The target is a polyhydroxyalkanoic acid synthase from Myxococcota, or possibly one domain of it: MGLKHEIHHGLEPDLAKKAIDKAMEAYSARFADYNPRFEWKSDSRGELGFKAKGVTVDGSIEIVGSKILVDLDVPFLLRVFKGKAMDVIDREVKKWVEKARNGEI

The starting binder is a nanobody: EVQLVESGGGLVQAGGSLRLSCAASGSTARTVISRWYRQAPGKQRELVASIDDGGTTTYVDSVKGRFTISRDNAENTLYLQMNSLKPEDTAVYYCWDLRQGRTVQGYWGQGTQVTVSS

Computed backbone of the complex, before any changes:
């Protein structure tokens, strides 16, 4: 089952990408027990994944215009986890977008 | 492909000291953050200490002033100096390393036992 969030960024493409890099580092450090990974697949799209209770969750993060699109494909067995995972990713992305907007990265 | 190997654990009397080492091999990818965790019997694994690529450290309150995390980037080795050890510090200690290269990915060591006798 999928979760989708849109985050407005208002940044140039390179800076938006840098904000996402920072967010993914912070998310990965926070969720070390879930073996998180993140990799850019193109200039604007990255793939992320983590493992909870032996089950893999896959997702993507993509820059489209002035928006960042976050998509998680959460298996039914992990449905109680899905909102929390998305909330953490959403919060970290928003935080680093704001830091980027303020010239702090 | 990164392998982390902990060493330096063992049996020590309360009030004693140990220095744990975590040697990394198999990658030249940049270290973003390194950590020590521990897991006591019947407990969940907990964060003990963390050091980032700028050298900023953090500690769980129960070890502040007693434990010191450090890293030697030239030797690709993470350390935990543990002083004034207490029976409550008894646990398996794990290192964890977040690396950035082609991917952002974390790696776990296999753990080293620390036992503090009263």
């Amino acid at each position: 089952m999928g979760l989708k969030h849109e985050i407005h960024h208002g940044l140039e493409p390179d800076l938006a990408k840098k904000a996402i890099d920072k967010a993914m580092e912070a998310y990965s450090a926070r969720f070390a027990d879930y073996n998180p990974r993140f990799e850019w697949k193109s200039d604007s799209r990255g793939e992320l994944g983590f493992k909870a209770k032996g089950v893999t969750v896959d997702g993507s993060i993509e820059i489209v215009g002035s928006k960042i699109l976050v998509d998680l494909d959460v298996p039914f067995l992990l449905r109680v986890f899905k909102g929390k995972a998305m909330d953490v990713i959403d919060r970290e992305v928003k935080k680093w977008v704001e830091k980027a907007r303020n010239g702090e990265i | 492909e990164v392998q982390l190997v902990e060493s330096g654990g063992g049996l020590v009397q309360a009030g004693g000291s140990l220095r744990l080492s975590c040697a990394a091999s198999g990658s030249t990818a940049r270290t973003v953050i390194s950590r020590w965790y521990r897991q006591a019997p019947g407990k969940q694994r907990e964060l003990v200490a963390s050091i980032d690529d700028g050298g900023t450290t953090t500690y769980v309150d129960s070890v502040k002033g007693r434990f010191t995390i450090s890293r030697d980037n030239a030797e690709n080795t993470l350390y935990l100096q543990m002083n004034s050890l207490k029976p409550e510090d008894t646990a398996v200690y794990y290192c964890w390393d977040l690396r950035q290269g082609r991917t952002v990915q974390g790696y776990w060591g296999q753990g080293t036992q620390v036992t503090v006798s009263s």

Residues are numbered sequentially along each chain, not by an antibody scheme. The site spans a helical stretch of the target from Asp21 to Ala29, a loop including Ala32, Asp33 and Pro36, and a strand from Arg37 to Glu39. The nanobody meets it with CDR1, CDR3 and the framework residues Arg45 and Trp108.

All structures and all gains or losses in binding are computed, and none has been checked by experiment. Each mutant is built on and compared with the reference, the best design so far. Replacements are always in the binder.

## Mutant 1: Arg35Lys

Arg35Lys, in CDR1, leaves predicted binding essentially unchanged. Arginine packs against the target's Ala29 and hydrogen-bonds to its backbone. Lysine loses the packing but keeps the bond, and binder Arg102 gains a salt bridge to target Glu39. Another long, positive donor seems an adequate substitute, though the reference keeps arginine.

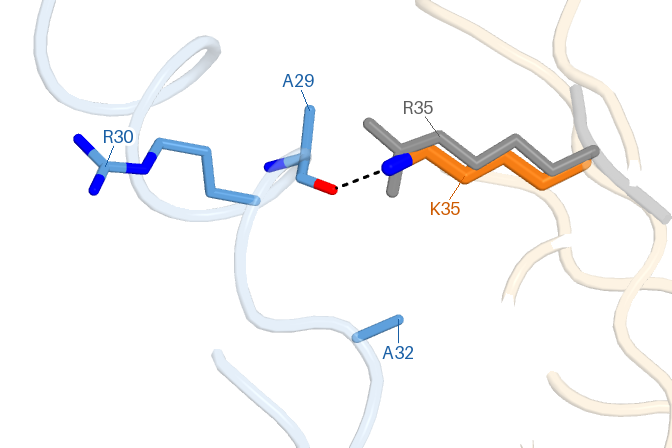
Arg35Lys beside target Ala29, Arg30 and Ala32, with the old side chain gray, the new one orange and the target's residues blue. The close-ups each come from a single predicted structure, whose polar contacts are dashed; the text follows the consensus of the predictions, so the two can differ.

## Mutant 2: Arg30Glu and Val104Phe

Combining Arg30Glu in CDR1 with Val104Phe in CDR3 gives a mutant that ranks lower. Position 30 loses its salt bridge to target Glu25, whose charge glutamate shares. Phe104 still packs on Glu25 and keeps valine's backbone hydrogen bond with target Phe38, but trades packing on Phe38 for packing on Met24. Either replacement could be responsible, and both are dropped.

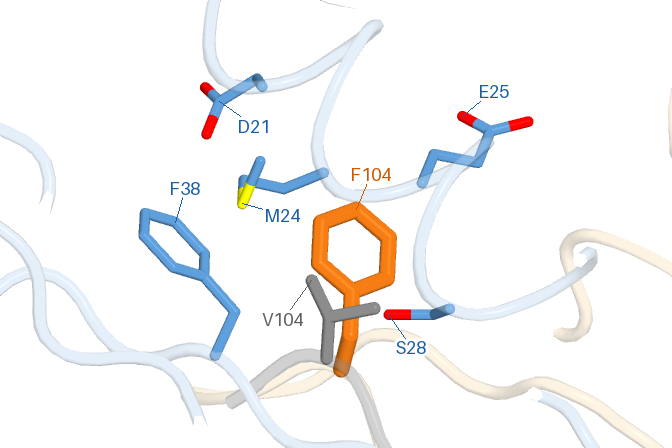
Val104Phe with target Asp21, Met24, Glu25, Ser28 and Phe38.

## Mutant 3: Arg35Phe

With Arg35Phe, the modelled interaction gets much weaker. The mutant cannot be placed reliably on the target, so its contacts are unknown. A rigid aromatic ring cannot donate arginine's hydrogen bond to the backbone of target Ala29, which may be the reason.

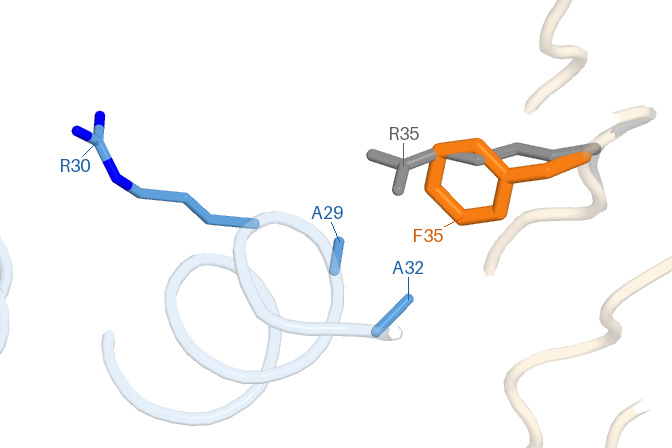
Arg35Phe laid onto the reference's pose, near target Ala29, Arg30 and Ala32.

## Mutant 4: Ile33Met

The CDR1 replacement Ile33Met is predicted to bind more tightly and becomes the reference. Both side chains only graze target Ala29, so direct contact does not explain the gain. Elsewhere, binder Trp108 gains a hydrogen bond to target Asn35, while binder Arg30 comes near the similarly charged target Lys22.

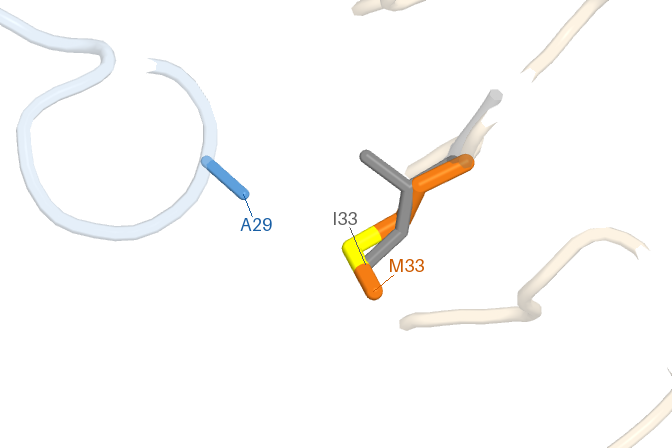
Ile33Met next to target Ala29.

## Mutant 5: Gln100Arg and Gly106Ser

Gln100Arg and Gly106Ser, both in CDR3, together improve predicted binding and are carried forward. Gln100 hydrogen-bonds to target Asp21 and packs on Glu25. Arginine forms salt bridges with both acids, packs on Asp21 and bonds to its backbone. Ser106 brushes target Ala32 as well as the Pro36 that glycine skims.

Binder Thr103 now packs on and hydrogen-bonds to target Glu39. The binder also loses the Trp108 bond to Asn35, the packing of Gln105 on Arg37 and the close approach of Arg30 to Lys22. Charge pairing is a plausible benefit, but the two replacements cannot be credited separately.

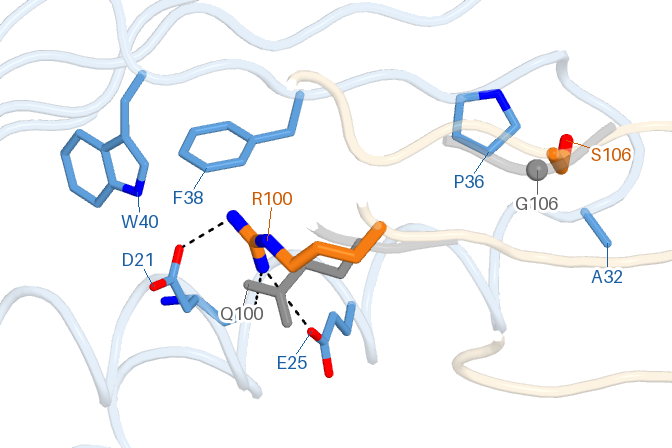
Gln100Arg and Gly106Ser with target Asp21, Glu25, Ala32, Pro36, Phe38 and Trp40.

## Mutant 6: Arg100Asn

Arg100Asn ranks higher and is the new reference. Asparagine replaces the salt bridges with hydrogen bonds to target Asp21 and Glu25, and packs on Glu25. The gain comes even though binder Thr103 loses its bond to Glu39 and binder Arg30 again approaches Lys22. These acids apparently need no positive partner at position 100, perhaps because a short amide reaches both with less flexibility to give up.

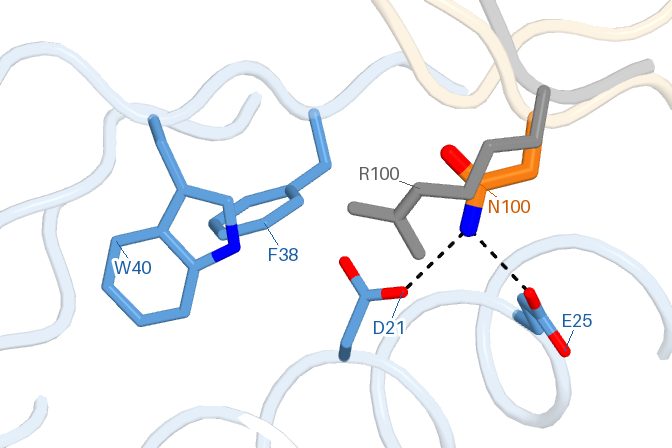
Arg100Asn with target Asp21, Glu25, Phe38 and Trp40.

## Mutant 7: Val104Asn

Predicted binding is sharply reduced by Val104Asn. The backbone hydrogen bond with target Phe38 survives, but the packing on Glu25 and Phe38 disappears. Binder Leu98 also loses its packing on Ala29, Asn100 loses its bond to Asp21, and Arg30 moves away from Lys22. Nonpolar packing at position 104 seems to steady the surrounding interface, so valine stays.

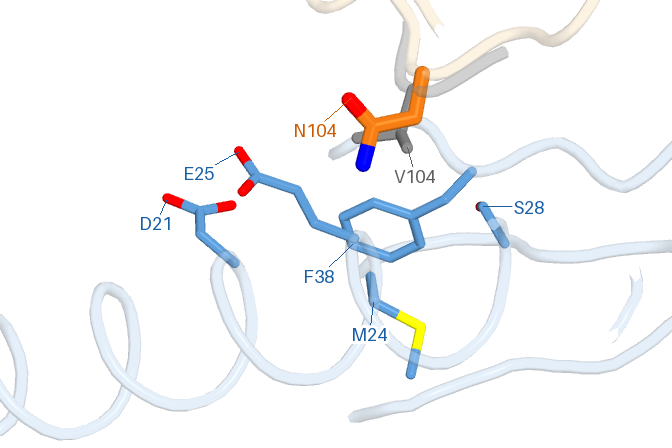
Val104Asn with target Asp21, Met24, Glu25, Ser28 and Phe38.

## Mutant 8: Val32Ser

The mutant carrying Val32Ser in CDR1 is predicted to bind more weakly and is set aside. Serine packs on target Glu25 as valine does and adds a hydrogen bond to it, while binder Leu98 gains packing on the same residue. These contacts do not account for the loss. Possibly the new bond fails to repay the cost of taking a hydroxyl out of water.

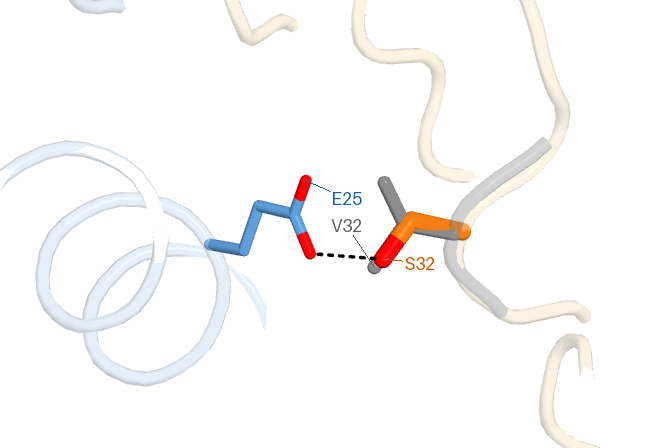
Val32Ser beside target Glu25.

## Mutant 9: Ser106Thr

Ser106Thr makes no appreciable difference to predicted binding. Serine lies lightly against target Ala32 and Pro36, whereas threonine packs on Pro36. The extra methyl group appears to fit without adding much, and the reference retains serine.

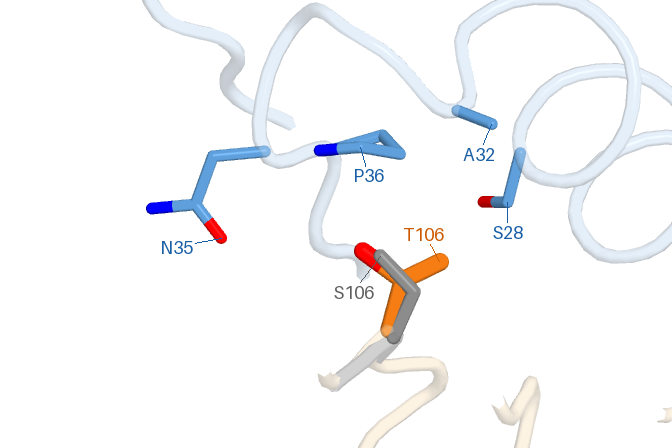
Ser106Thr with target Ser28, Ala32, Asn35 and Pro36.

## Mutant 10: Arg35Ile

Arg35Ile ranks far lower. No dependable model of the complex emerges. Like phenylalanine, isoleucine has no side-chain donor for the backbone of target Ala29, which suggests that nonpolar bulk cannot stand in for that hydrogen bond.

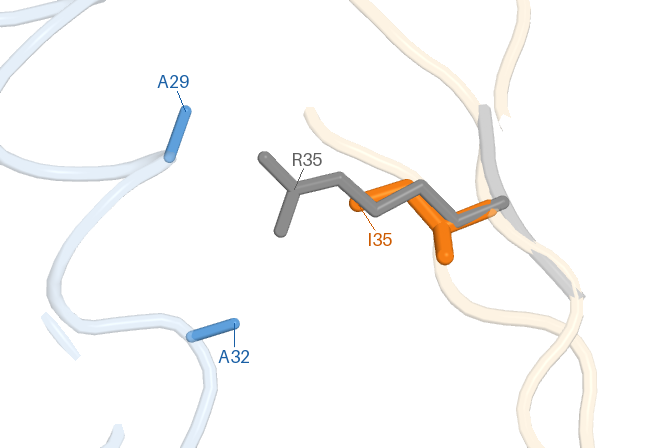
Arg35Ile superimposed on the reference's pose, with target Ala29 and Ala32.

## Mutant 11: Ser106Asp

The modelled interaction gets weaker with Ser106Asp. Aspartate packs on target Pro36, as threonine does, but brings a negative charge and finds no salt bridge. A carboxylate may be costly beside this nonpolar ring, and the replacement is not kept.

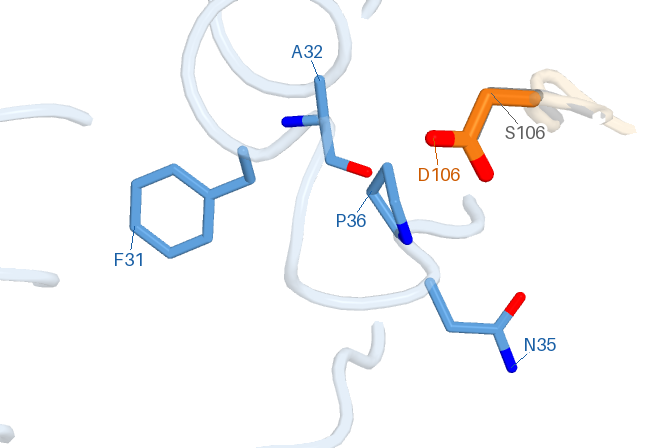
Ser106Asp with target Phe31, Ala32, Asn35 and Pro36.

## Mutant 12: Arg102Asn

Arg102Asn, in CDR3, ranks about level with the reference, which stays in place. In this comparison arginine only skims target Glu39, and asparagine is just as loosely associated with Phe38, Glu39 and Trp40. The position seems peripheral enough to do without its charge.

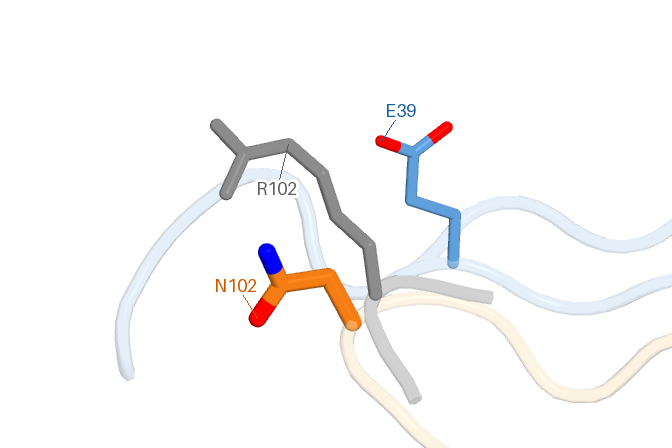
Arg102Asn near target Glu39.

## Mutant 13: Ser106Gln

Ser106Gln reduces predicted binding. Glutamine turns serine's faint contacts with target Ala32 and Pro36 into real packing and adds a hydrogen bond to the Ala32 backbone. The added contacts leave the decline unexplained, although a longer side chain might crowd this loop. Serine remains.

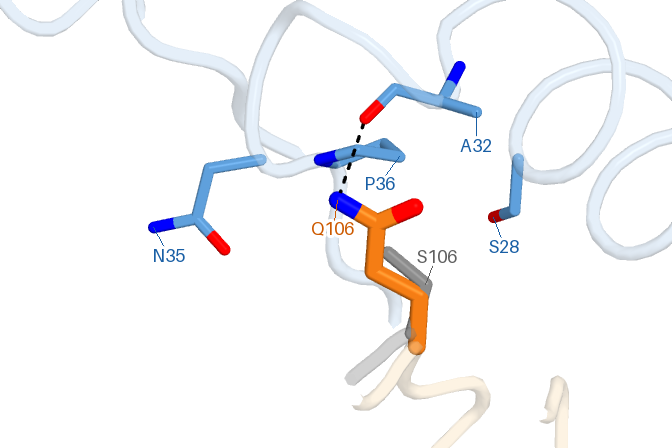
Ser106Gln with target Ser28, Ala32, Asn35 and Pro36.

## Mutant 14: Ser106Lys

With Ser106Lys, the nanobody is predicted to bind far more weakly. Its position on the target becomes uncertain, leaving no contacts to interpret. Lysine is both long and charged, and together with the threonine, aspartate and glutamine results this points to a preference for small, neutral residues beside target Ala32 and Pro36.

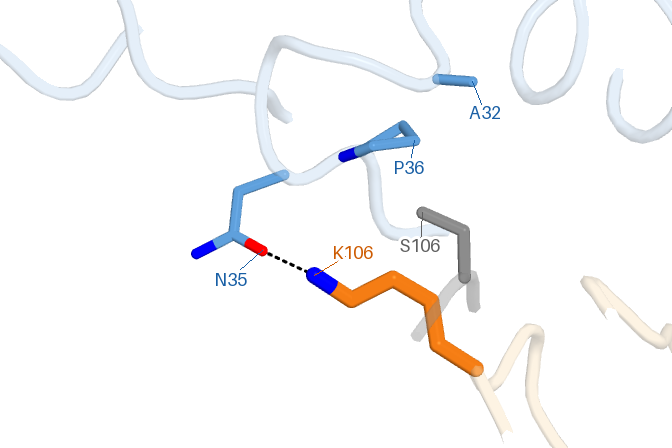
Ser106Lys with target Ala32, Asn35 and Pro36.

## Mutant 15: Leu98Asn

Leu98Asn, in CDR3, ranks lower and is discarded. Leucine packs against Ser28 and Ala29 on the target helix. Asparagine exchanges that packing for hydrogen bonds to Ser28 and the backbone of Glu25. Covering these small residues with a nonpolar side chain is probably worth more than the polar bonds.

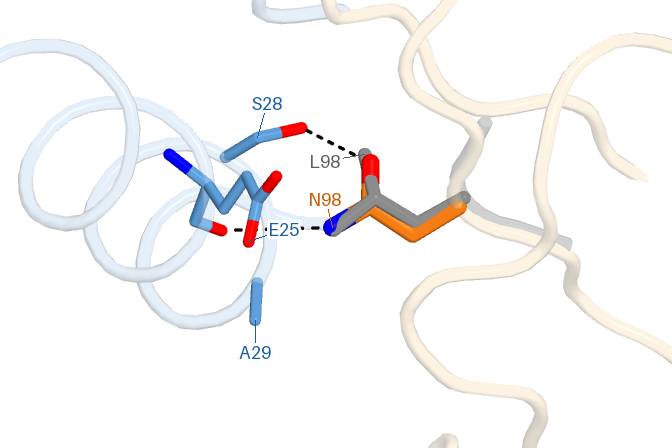
Leu98Asn with target Glu25, Ser28 and Ala29.

## Mutant 16: Val104Ile

Val104Ile strengthens the modelled interaction and joins the reference. Isoleucine preserves valine's packing on target Glu25 and Phe38 and the backbone bond with Phe38, while also reaching Met24. Its extra carbon likely fills space between helix and strand. Phenylalanine reaches Met24 too, in the earlier double mutant, but gives up packing on Phe38.

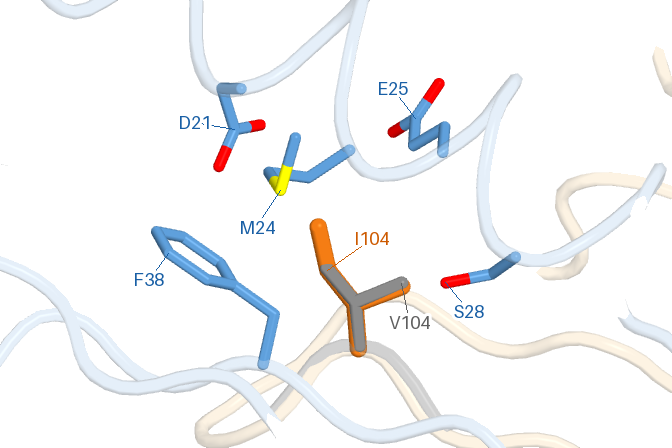
Val104Ile with target Asp21, Met24, Glu25, Ser28 and Phe38.

## Mutant 17: Leu98Trp

Predicted binding drops steeply with Leu98Trp. The complex has no trustworthy modelled arrangement. Leucine already rests against target Ser28 and Ala29, so the much larger indole may not fit. Taken with the asparagine result, this suggests that both size and nonpolar character matter here.

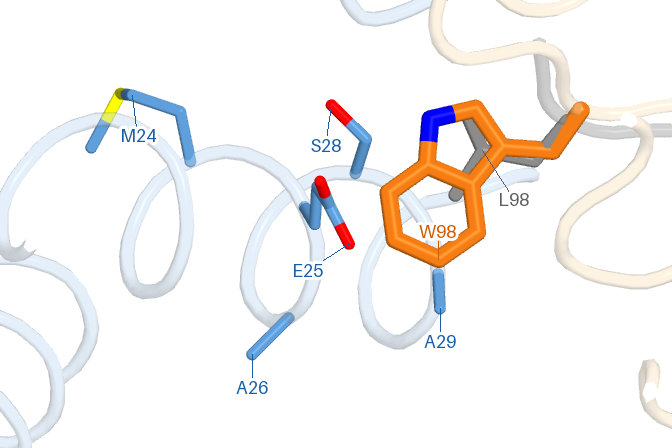
Leu98Trp with target Met24, Glu25, Ala26, Ser28 and Ala29.

## Mutant 18: Arg35Pro

The Arg35Pro mutant ranks far below the reference. Proline makes no lasting contact with the target, and although binder Met33 now packs on target Ala29, arginine's hydrogen bond is gone. Proline may also distort the local backbone. Of the substitutes tried here, only lysine keeps that bond, and only lysine maintains predicted binding.

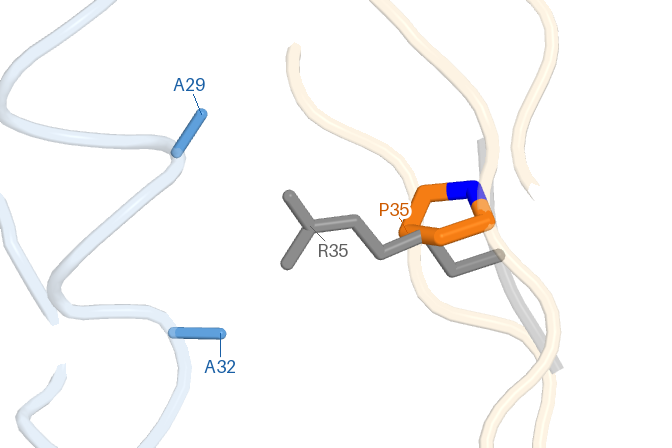
Arg35Pro with target Ala29 and Ala32.

## Mutant 19: Gln105Arg

Predicted binding is about the same after Gln105Arg in CDR3. Glutamine has only a glancing contact with target Pro36. Arginine packs on target Arg37 but brings like charges together, and the two effects may cancel. Glutamine is retained.

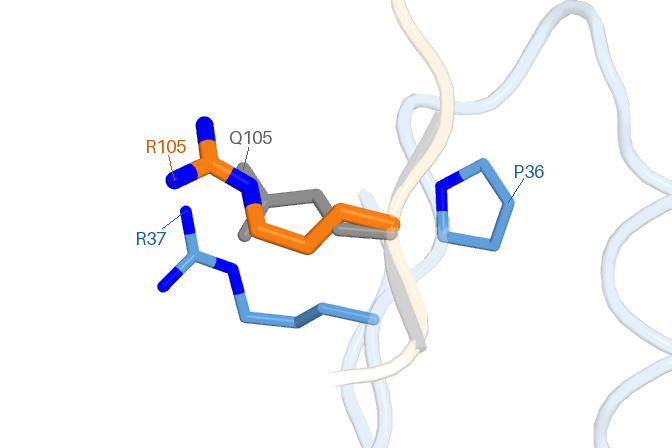
Gln105Arg with target Pro36 and Arg37.

## What the target wants from a binder

The best design is the Val104Ile mutant, with this sequence: EVQLVESGGGLVQAGGSLRLSCAASGSTARTVMSRWYRQAPGKQRELVASIDDGGTTTYVDSVKGRFTISRDNAENTLYLQMNSLKPEDTAVYYCWDLRNGRTIQSYWGQGTQVTVSS

Relative to the start it carries Ile33Met, Gln100Asn, Val104Ile and Gly106Ser. It ranks far higher, and its interface is predicted with confidence.

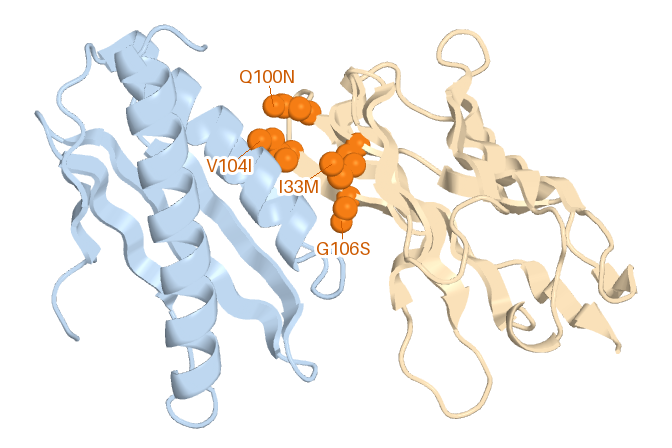
The final complex, with the target pale blue, the binder pale orange and the side chains that differ from the start as orange spheres.

The predictions favor a long, positive hydrogen-bond donor at binder position 35, aimed at the backbone of target Ala29. They favor medium-sized aliphatic residues against the helix: valine at 32 on Glu25, leucine at 98 on Ser28 and Ala29, and isoleucine at 104 on Met24, Glu25 and Phe38. Asparagine at 100 suits the target's Asp21 and Glu25, position 106 does best small and neutral, and methionine at 33 helps for reasons the contacts leave open.

The final model also has salt bridges from binder Arg30, Arg45 and Arg102 to target Glu25, Asp33 and Glu39, respectively, and packing by binder Trp96 and Trp108 around target Ala32. Of these positions only 102 is tested alone, and like 105 it tolerates the replacement tried.

The predictions argue against nonpolar residues at binder position 35, polar ones at 32, 98 and 104, a bulky ring at 98, and long or charged side chains at 106. At this site, they do not favor extra hydrogen bonds that come at the expense of well-fitted nonpolar packing.